# Mutating a minibinder against SixA

The target was the phosphohistidine phosphatase SixA from Propionimicrobium.

Target sequence: MPGIVCLVMAKKLILMRHAQAESRSGCSDHERKLSAFGRQQAKAAGQALRDDSIEMVMCSDAARTRDTLDQLDLPNNPHVEYMRALYLCSVKTLRQRISEVPDEISTLLIVAHAPSIPHLAAELSWAQDPRKADALTCAYPTATFSKFEVSGTWQELGEAKPGDKITHPLN

Starting minibinder sequence: QIYEAVLYAEDEKGNLIDLKKEVESLSPSQQKKLAALIDKAYEAYAKQNPSASKKQVVLMVVDDVDWQIEELKQQ

Predicted structure:
């Protein structure tokens, strides 16, 4: 038998900005729901994500992020955590919550808000593709997702500096 | 002009998305920077979505304006 074939399954991080929400009208920002167009965006994103084997989702607890996740209709019943801490949070908060993810999770999805989602995507792209990193800060439409292969633990990713070679953009 | 289309954009229900007050809170220099960001975002979104109508692309840009304004105010 040729030695034990060890399939080293790299971790995968998927960052997603919520789909288009209705304009604010008589409700709090936290309670704004998806527009009809936003629901279509989220359904299309869900089809694009069907084969990613998402095991865990961290989702901001705003109505529009929860609605986005519902419309994704992800297979395999991932473990979902709804988090007030992710509502309009900073990149630092995103990294902190990532650092706390158990390492048995291989594929993590985060559904949250601009600007932190595109800014983190840019930071994670910088070492490998600085032109893509710049582009991500310029335009990141609603329902956009960015995928990264991660070569370390979730704690190492959360603690990494921009420019560290711990991620490789997949899209 | 894309800047004006964004300022006077209507949502999918036909309601005015009233960004004028927030934009007018910016200095003239910040408004110039915002107009450049809007043009850049429009070009990027239109390129990424070649079959989208102008209205659809403008609404994608509108979704970014609130956080772009807040970032400009912090400079």
């Amino acid at each position: 038998m040729p030695g034990i074939v060890c399939l080293v399954m790299a971790k995968k991080l998927i960052l997603m900005r919520h789909a288009q929400a209705e304009s604010r009208s008589g409700c709090s920002d936290h309670e704004r729901k998806l527009s009809a167009f936003g629901r279509q965006q989220a359904k299309a994103a869900g089809q694009a994500l069907r084969d990613d084997s998402i095991e865990m989702v961290m989702c901001s607890d705003a109505a529009r992020t929860r609605d986005t996740l519902d419309q994704l209709d992800l297979p395999n019943n991932p473990h979902v955590e709804y988090m007030r801490a992710l509502y309009l949070c900073s990149v630092k908060t995103l990294r902190q919550r990532i650092s706390e993810v158990p390492d048995e999770i291989s594929t993590l999805l985060i559904v949250a808000h601009a600007p932190s989602i595109p800014h983190l995507a840019a930071e994670l792209s910088w070492a490998q593709d600085p032109r893509k990193a710049d582009a991500l800060t310029c335009a990141y439409p609603t329902a956009t997702f960015s995928k990264f292969e991660v070569s370390g633990t979730w704690q190492e990713l959360g603690e990494a500096k921009p420019g560290d070679k711990i991620t490789h953009p997949l899209n | 002009q894309i800047y004006e289309a964004v300022l006077y954009a209507e949502d999918e229900k036909g309601n005015l998305i009233d960004l004028k007050k927030e934009v007018e809170s910016l200095s003239p220099s910040q408004q110039k920077k915002l107009a450049a960001l809007i043009d850049k975002a429009y070009e990027a979104y239109a390129k990424q979505n070649p079959s989208a109508s102008k209205k659809q692309v403008v609404l994608m840009v509108v979704d970014d304006v609130d956080w772009q304004i807040e970032e400009l105010k912090q400079q």

All structures and binding effects described here were predicted by computation, and none was measured.

## Helix 4 and the target's Arg17

The first design carried W67E in the binder's helix 4, where Trp67 had rested against the target's Ala114 and Pro115. The variant gained predicted affinity and became the best design so far. Glu67 formed salt bridges with target Arg17 and Arg64 and hydrogen bonds with His18, His113 and the backbone of Ala114. Such a cluster of arginines and histidines suits an anion, which probably explained the gain. Binder Ala44 also met target Cys138, and binder Asp66 reached target Arg24 and Arg32.

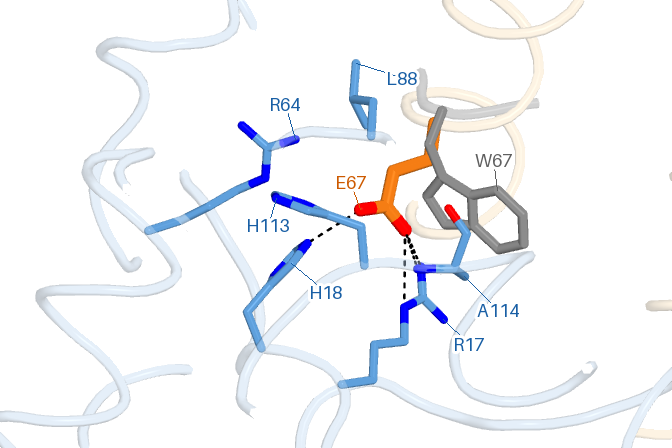
W67E, with the old side chain in gray, the new one in orange, and target residues including Arg17, His18, Arg64 and His113 in blue. These views use one predicted model apiece and draw its polar contacts as dashes; the text follows the consensus of the predictions, so the two can differ.

A turn back along the helix, D64Y replaced an aspartate that had formed a salt bridge with target Arg17. The prediction classed this mutant as strongly affinity-reducing. No reliable bound arrangement emerged, but the lost charge, the bulky ring or both were plausible causes.

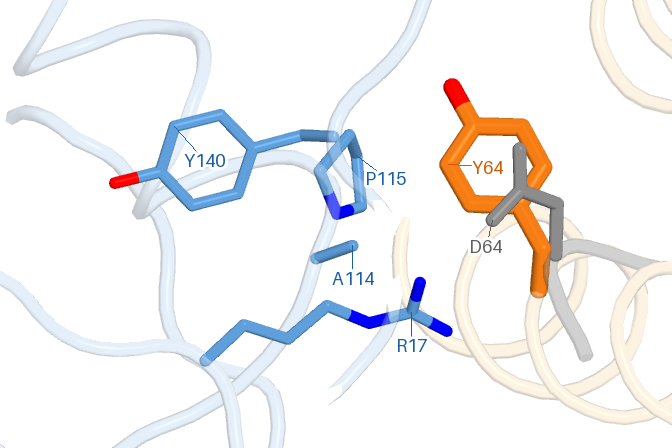
D64Y, shown with target Arg17, Ala114, Pro115 and Tyr140.

D64E lengthened the same partner of target Arg17 by one methylene while keeping its charge. In modelled binding, this was a regression from the best design so far. Again the binder could not be placed with confidence. Charge alone seemed insufficient, suggesting that aspartate's short reach mattered too.

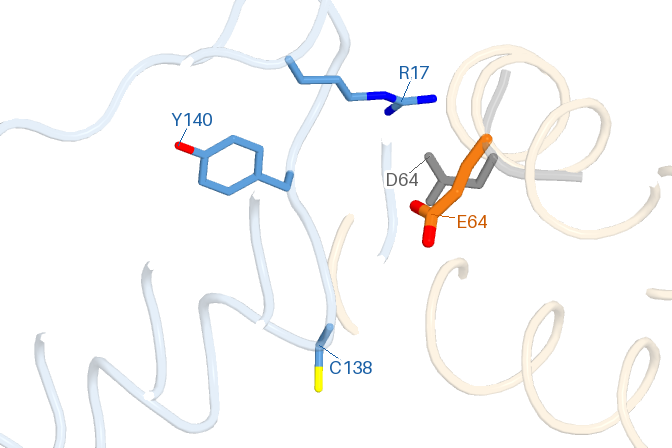
D64E, shown with target Arg17, Cys138 and Tyr140.

L59Q/M60Q put glutamines in place of two hydrophobic residues of helix 4, neither of which had touched the target consistently. The pair appeared beneficial to predicted binding and was carried forward. Gln59 only grazed target Gln20, as Gln60 did target Pro141. Elsewhere, binder Gln48 gained a hydrogen bond to the backbone of target Ala139, and binder Ile17 and Asp66 engaged target Ser23, although Asp66 lost its backbone hydrogen bond to target Arg24. The benefit may have been indirect, and neither mutation could be credited alone.

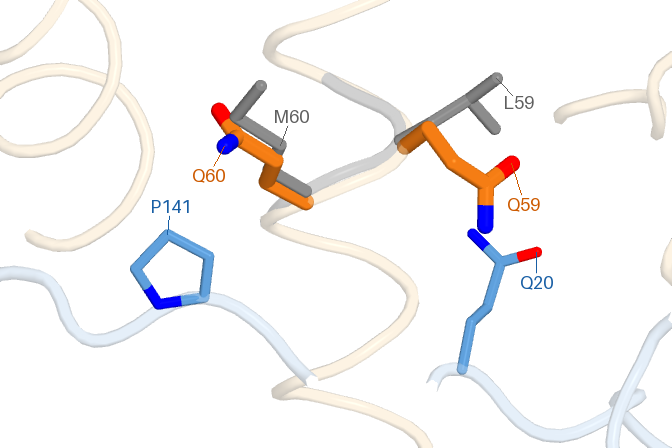
L59Q/M60Q beside target Gln20 and Pro141.

E67D shortened the binder glutamate that reached target Arg17, Arg64, His18, His113 and Ala114. This variant showed a loss of predicted affinity. Asp67 kept the salt bridges and the hydrogen bond to His18, and even added a bridge to target Arg32, but no longer bonded to His113 or the Ala114 backbone. Glutamate's extra length was probably needed to reach those partners.

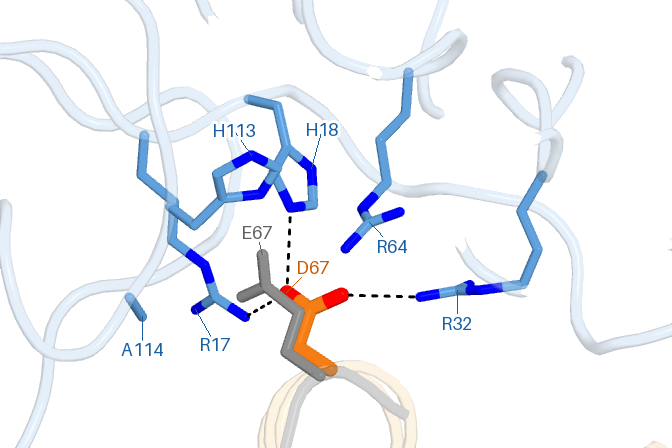
E67D among target Arg17, His18, Arg32, Arg64, His113 and Ala114.

## Around the target's Leu88 and Pro115

Q48V/E70H changed Gln48 in helix 3, which had bonded to the backbone of target Ala139, and Glu70 in helix 4, which had lain against target Leu88 and the similarly charged Asp29. The mutant was predicted to be affinity-reducing. Val48 made no lasting contact, His70 retained only Leu88, and binder Asp66 traded its hydrogen bond to target Ser23 and its packing against Arg32 for a salt bridge with Arg24. Any relief of charge repulsion was apparently outweighed, though the cost could not be assigned to either mutation.

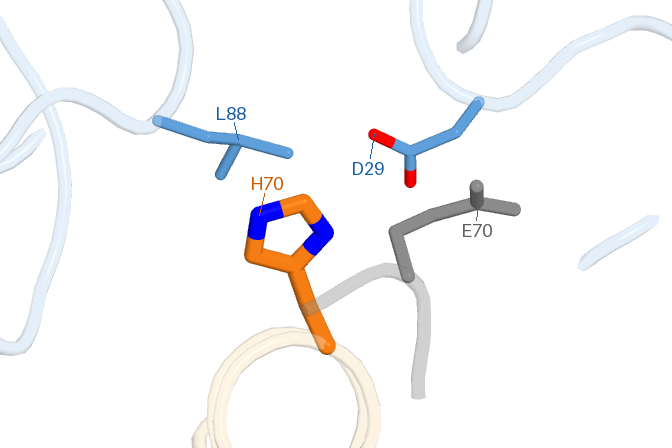
E70H beside target Asp29 and Leu88.

E71L replaced a helix 4 glutamate that had leaned on target Pro115. Computed binding improved on the best design so far, and the mutation was kept. Leu71 touched both Leu88 and Pro115 of the target, a nonpolar patch that likely suited a hydrocarbon side chain better than a carboxylate. Farther off, binder Glu12 gained a hydrogen bond to the backbone of target Phe37, and binder Gln59 settled against target Gln20.

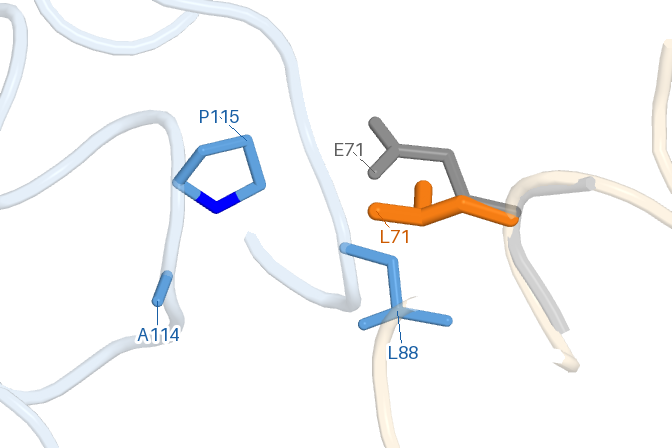
E71L beside target Leu88, Ala114 and Pro115.

## Helix 3 and the target's Cys138 to Pro141

A44V/Y45I altered neighbors in helix 3. Ala44 had touched target Cys138, while Tyr45 had lain across target Ala139, Tyr140 and Pro141 and hydrogen-bonded to the Tyr140 backbone. The pair appeared highly detrimental to predicted binding. With no dependable model of the complex, the cause remained uncertain: the tyrosine's contacts could have been missed, valine could have crowded Cys138, or adjacent beta-branched residues could have weakened the helix.

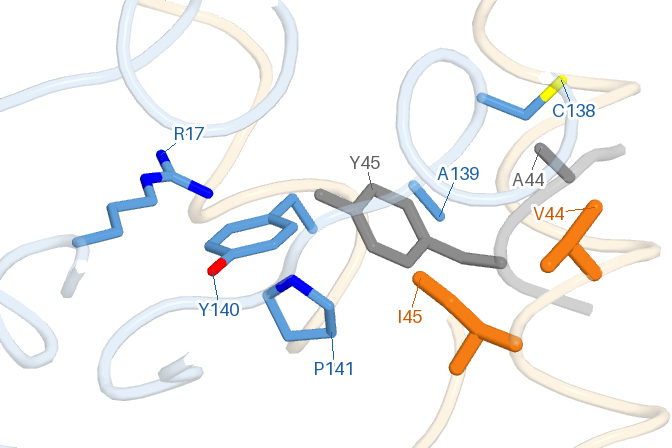
A44V/Y45I, shown with target Cys138, Ala139, Tyr140 and Pro141.

Y45E/D63N exchanged that same tyrosine for an acid and neutralized Asp63 in helix 4. Asp63 had made a backbone hydrogen bond with target Arg17, bonded to Gln20 and rested against Gln20 and Thr142. The prediction put this mutant down as sharply affinity-reducing. It yielded no trustworthy pose, and this design alone could not separate the two mutations.

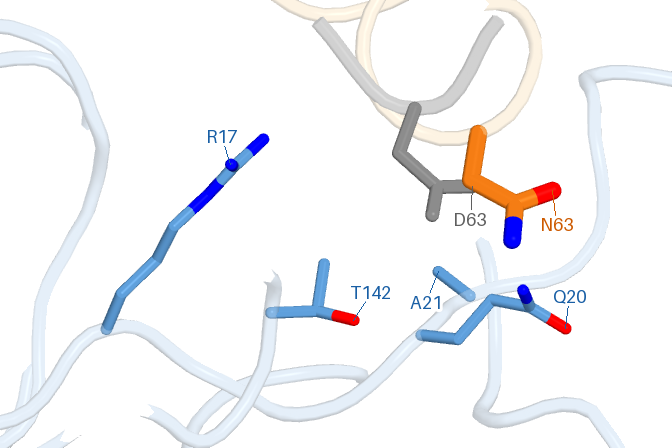
D63N overlaid on the earlier design's pose, with target Arg17, Gln20, Ala21 and Thr142.

Y45E then came alone, removing the ring that had covered target Ala139 to Pro141. The variant suffered a large loss of predicted affinity, again without a well-defined complex. Glutamate was probably a poor substitute for tyrosine's broad surface and hydrogen-bond-donating hydroxyl. This mutation was enough to produce a loss like the preceding one, leaving the effect of D63N unknown.

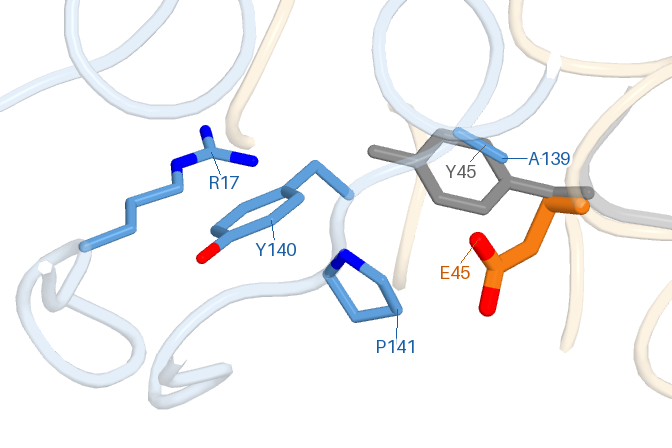
Y45E overlaid on the earlier design's pose, with target Arg17, Ala139, Tyr140 and Pro141.

## The middle of helix 4 and the flanking contacts

D64E was tried again, now in a binder carrying Gln59, Gln60 and Leu71, where Asp64 still paired with target Arg17. Modelled binding fell far below that of the best design so far. Glu64 kept the salt bridge, but binder Glu12 lost its hydrogen bonds to the backbone of target Ala36 and Phe37, and binder Gln48 lost its bond to target Ala139. Accommodating the longer side chain may have shifted the binder enough to disturb distant contacts.

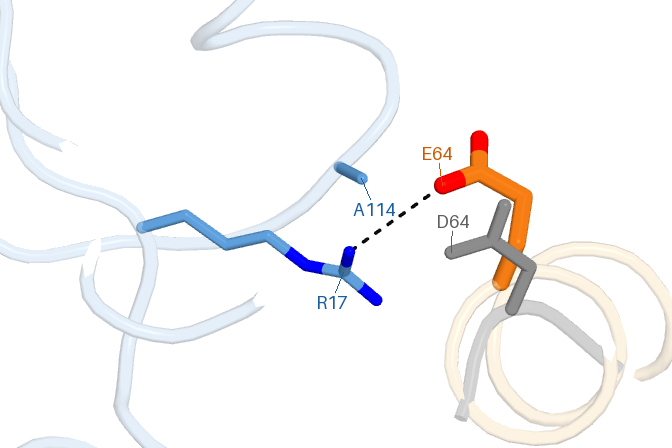
D64E beside target Arg17 and Ala114.

V62L enlarged a helix 4 residue that had only brushed target Ser23. It appeared inconsequential for predicted binding, and Val62 stayed. Leu62 made the same glancing contact, so this position probably contributed little with either side chain.

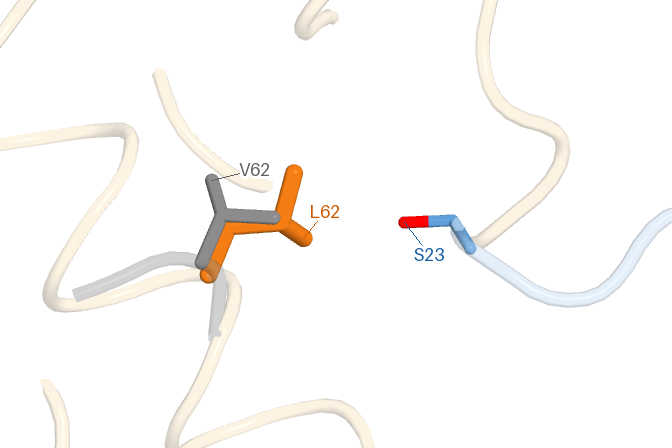
V62L beside target Ser23.

E12W/Q48Y put aromatic rings at two polar binder positions. Glu12, in a loop, had touched target Ala36 and bonded to the backbone of Ala36 and Phe37; Gln48 had bonded to target Ala139 and touched Pro141. The variant lost predicted affinity. Trp12 lay against Ala36 and Tyr48 against Ala139 and Pro141, but neither kept the hydrogen bonds. Packing seemed not to compensate for them, though each mutation's share was unresolved.

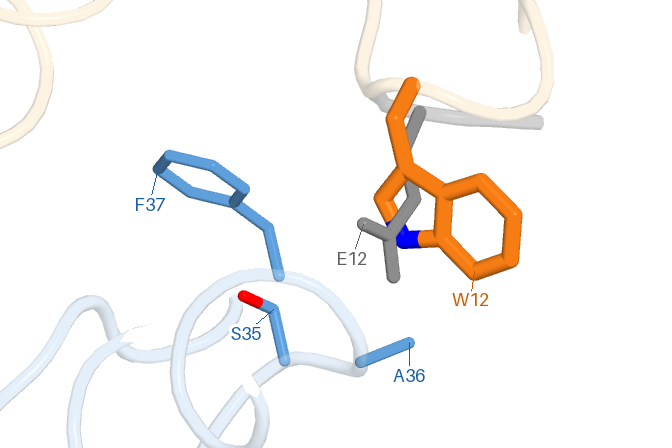
E12W beside target Ser35, Ala36 and Phe37.

Q48I/D63W placed hydrophobic residues at binder Gln48, the partner of target Ala139 and Pro141, and binder Asp63, the partner of target Arg17, Gln20 and Thr142. The mutant was computed to be strongly affinity-reducing. Ile48 merely touched Ala139. Trp63 kept the backbone hydrogen bond with Arg17 and still touched Gln20, but lost the hydrogen bond to Gln20 and the contact with Thr142. Binder Glu12 also lost its hydrogen bonds, and binder Glu22 its salt bridge with target Arg24, suggesting that the pair disturbed polar contacts across the interface.

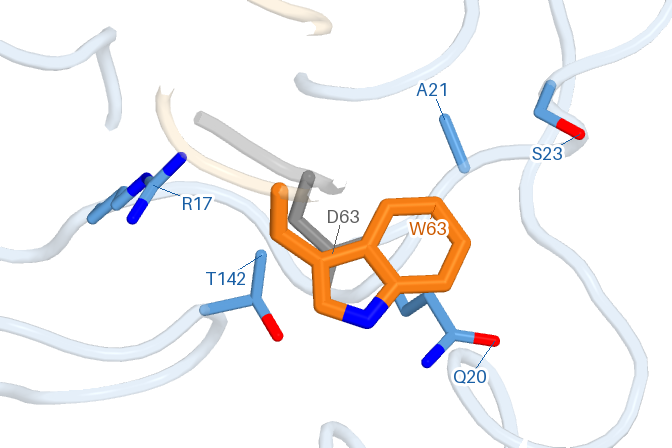
D63W among target Arg17, Gln20, Ala21, Ser23 and Thr142.

D63P changed only that aspartate, which had engaged target Arg17, Gln20 and Thr142. In predicted binding, it was a steep regression from the best design so far, and no convincing pose emerged. Proline lacks an amide hydrogen and may have distorted helix 4, so the result did not show how much the carboxylate itself mattered.

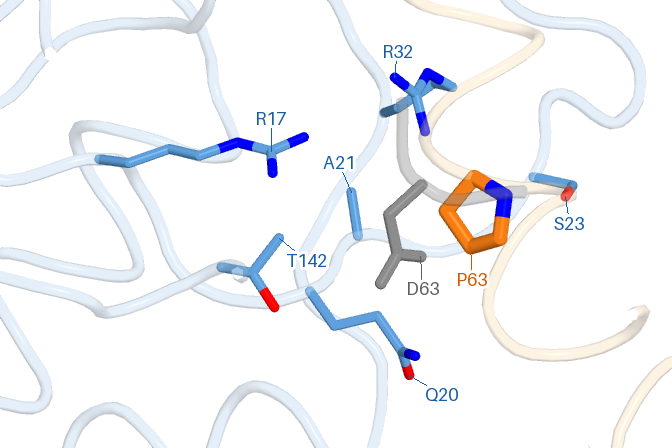
D63P, shown with target residues including Arg17, Gln20, Arg32 and Thr142.

E12N/Y45F shortened and neutralized the binder loop residue bonded to target Ala36 and Phe37, and took the hydroxyl off the tyrosine bonded to target Tyr140. Together they appeared very damaging to modelled binding. Asn12 had no persistent partner, Phe45 touched only target Ala139, and binder Gln48 lost its hold on Ala139 and Pro141. The hydroxyl may have helped seat helix 3, but the change at position 12 could also have driven the loss.

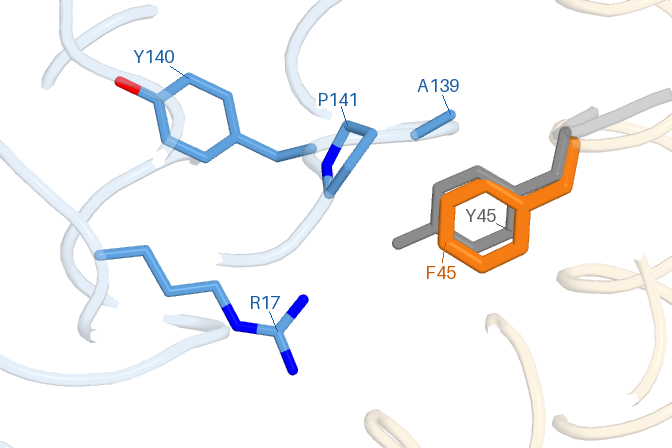
Y45F, shown with target Arg17, Ala139, Tyr140 and Pro141.

E22K/Q60A reversed the charge of Glu22 in helix 2, which had paired with target Arg24, and trimmed binder Gln60, which had scarcely reached target Pro141. The variant brought a large drop in predicted affinity and could not be positioned reliably. Repulsion between Lys22 and Arg24 was a plausible cause, although neither mutation was tried alone.

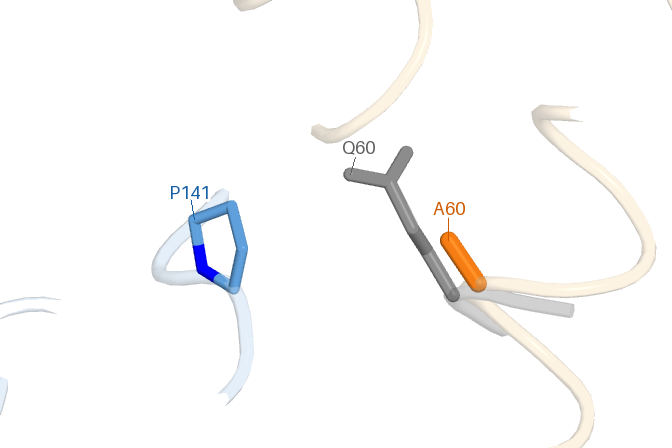
Q60A overlaid on the earlier design's pose, with target Pro141.

## The interface as a whole

The best design overall carried L59Q/M60Q/W67E/E71L. It was predicted to bind far better than the starting minibinder, with a confidently modelled interface.

Final sequence: QIYEAVLYAEDEKGNLIDLKKEVESLSPSQQKKLAALIDKAYEAYAKQNPSASKKQVVQQVVDDVDEQIELLKQQ

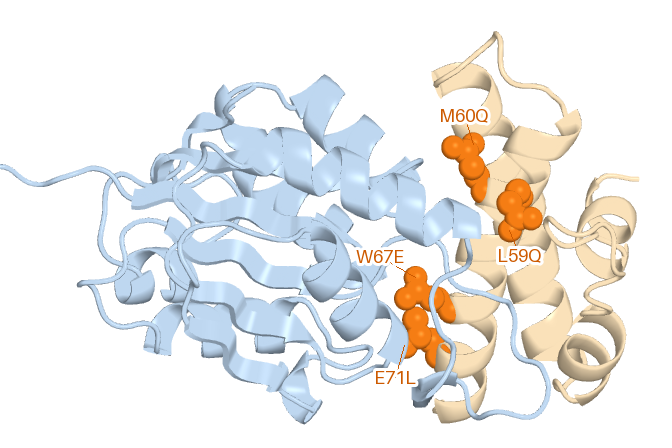
The final complex, with the target in pale blue, the binder in pale orange and the side chains of L59Q/M60Q/W67E/E71L as orange spheres.

The predictions favored acids of particular lengths on the binder's helix 4: glutamate at 67 to reach the target's Arg17, Arg64, His18 and His113, and aspartate at 64 to pair with Arg17. They also favored leucine at 71 against target Leu88 and Pro115, tyrosine at 45 along target Ala139 to Pro141, and glutamines at 59 and 60, taken as a pair. Position 62 accepted valine or leucine about equally.

Keeping the binder's polar Glu12, Glu22, Gln48, Asp63 and Glu70 and its small Ala44 also looked preferable, though that evidence came from paired mutations or a proline. The changes to avoid, as modelled, were shortening the acid at 67, enlarging residue 64, putting proline at 63 and replacing Tyr45. Designs that traded hydrogen bonds to the target's backbone for nonpolar packing were likewise predicted to bind less well.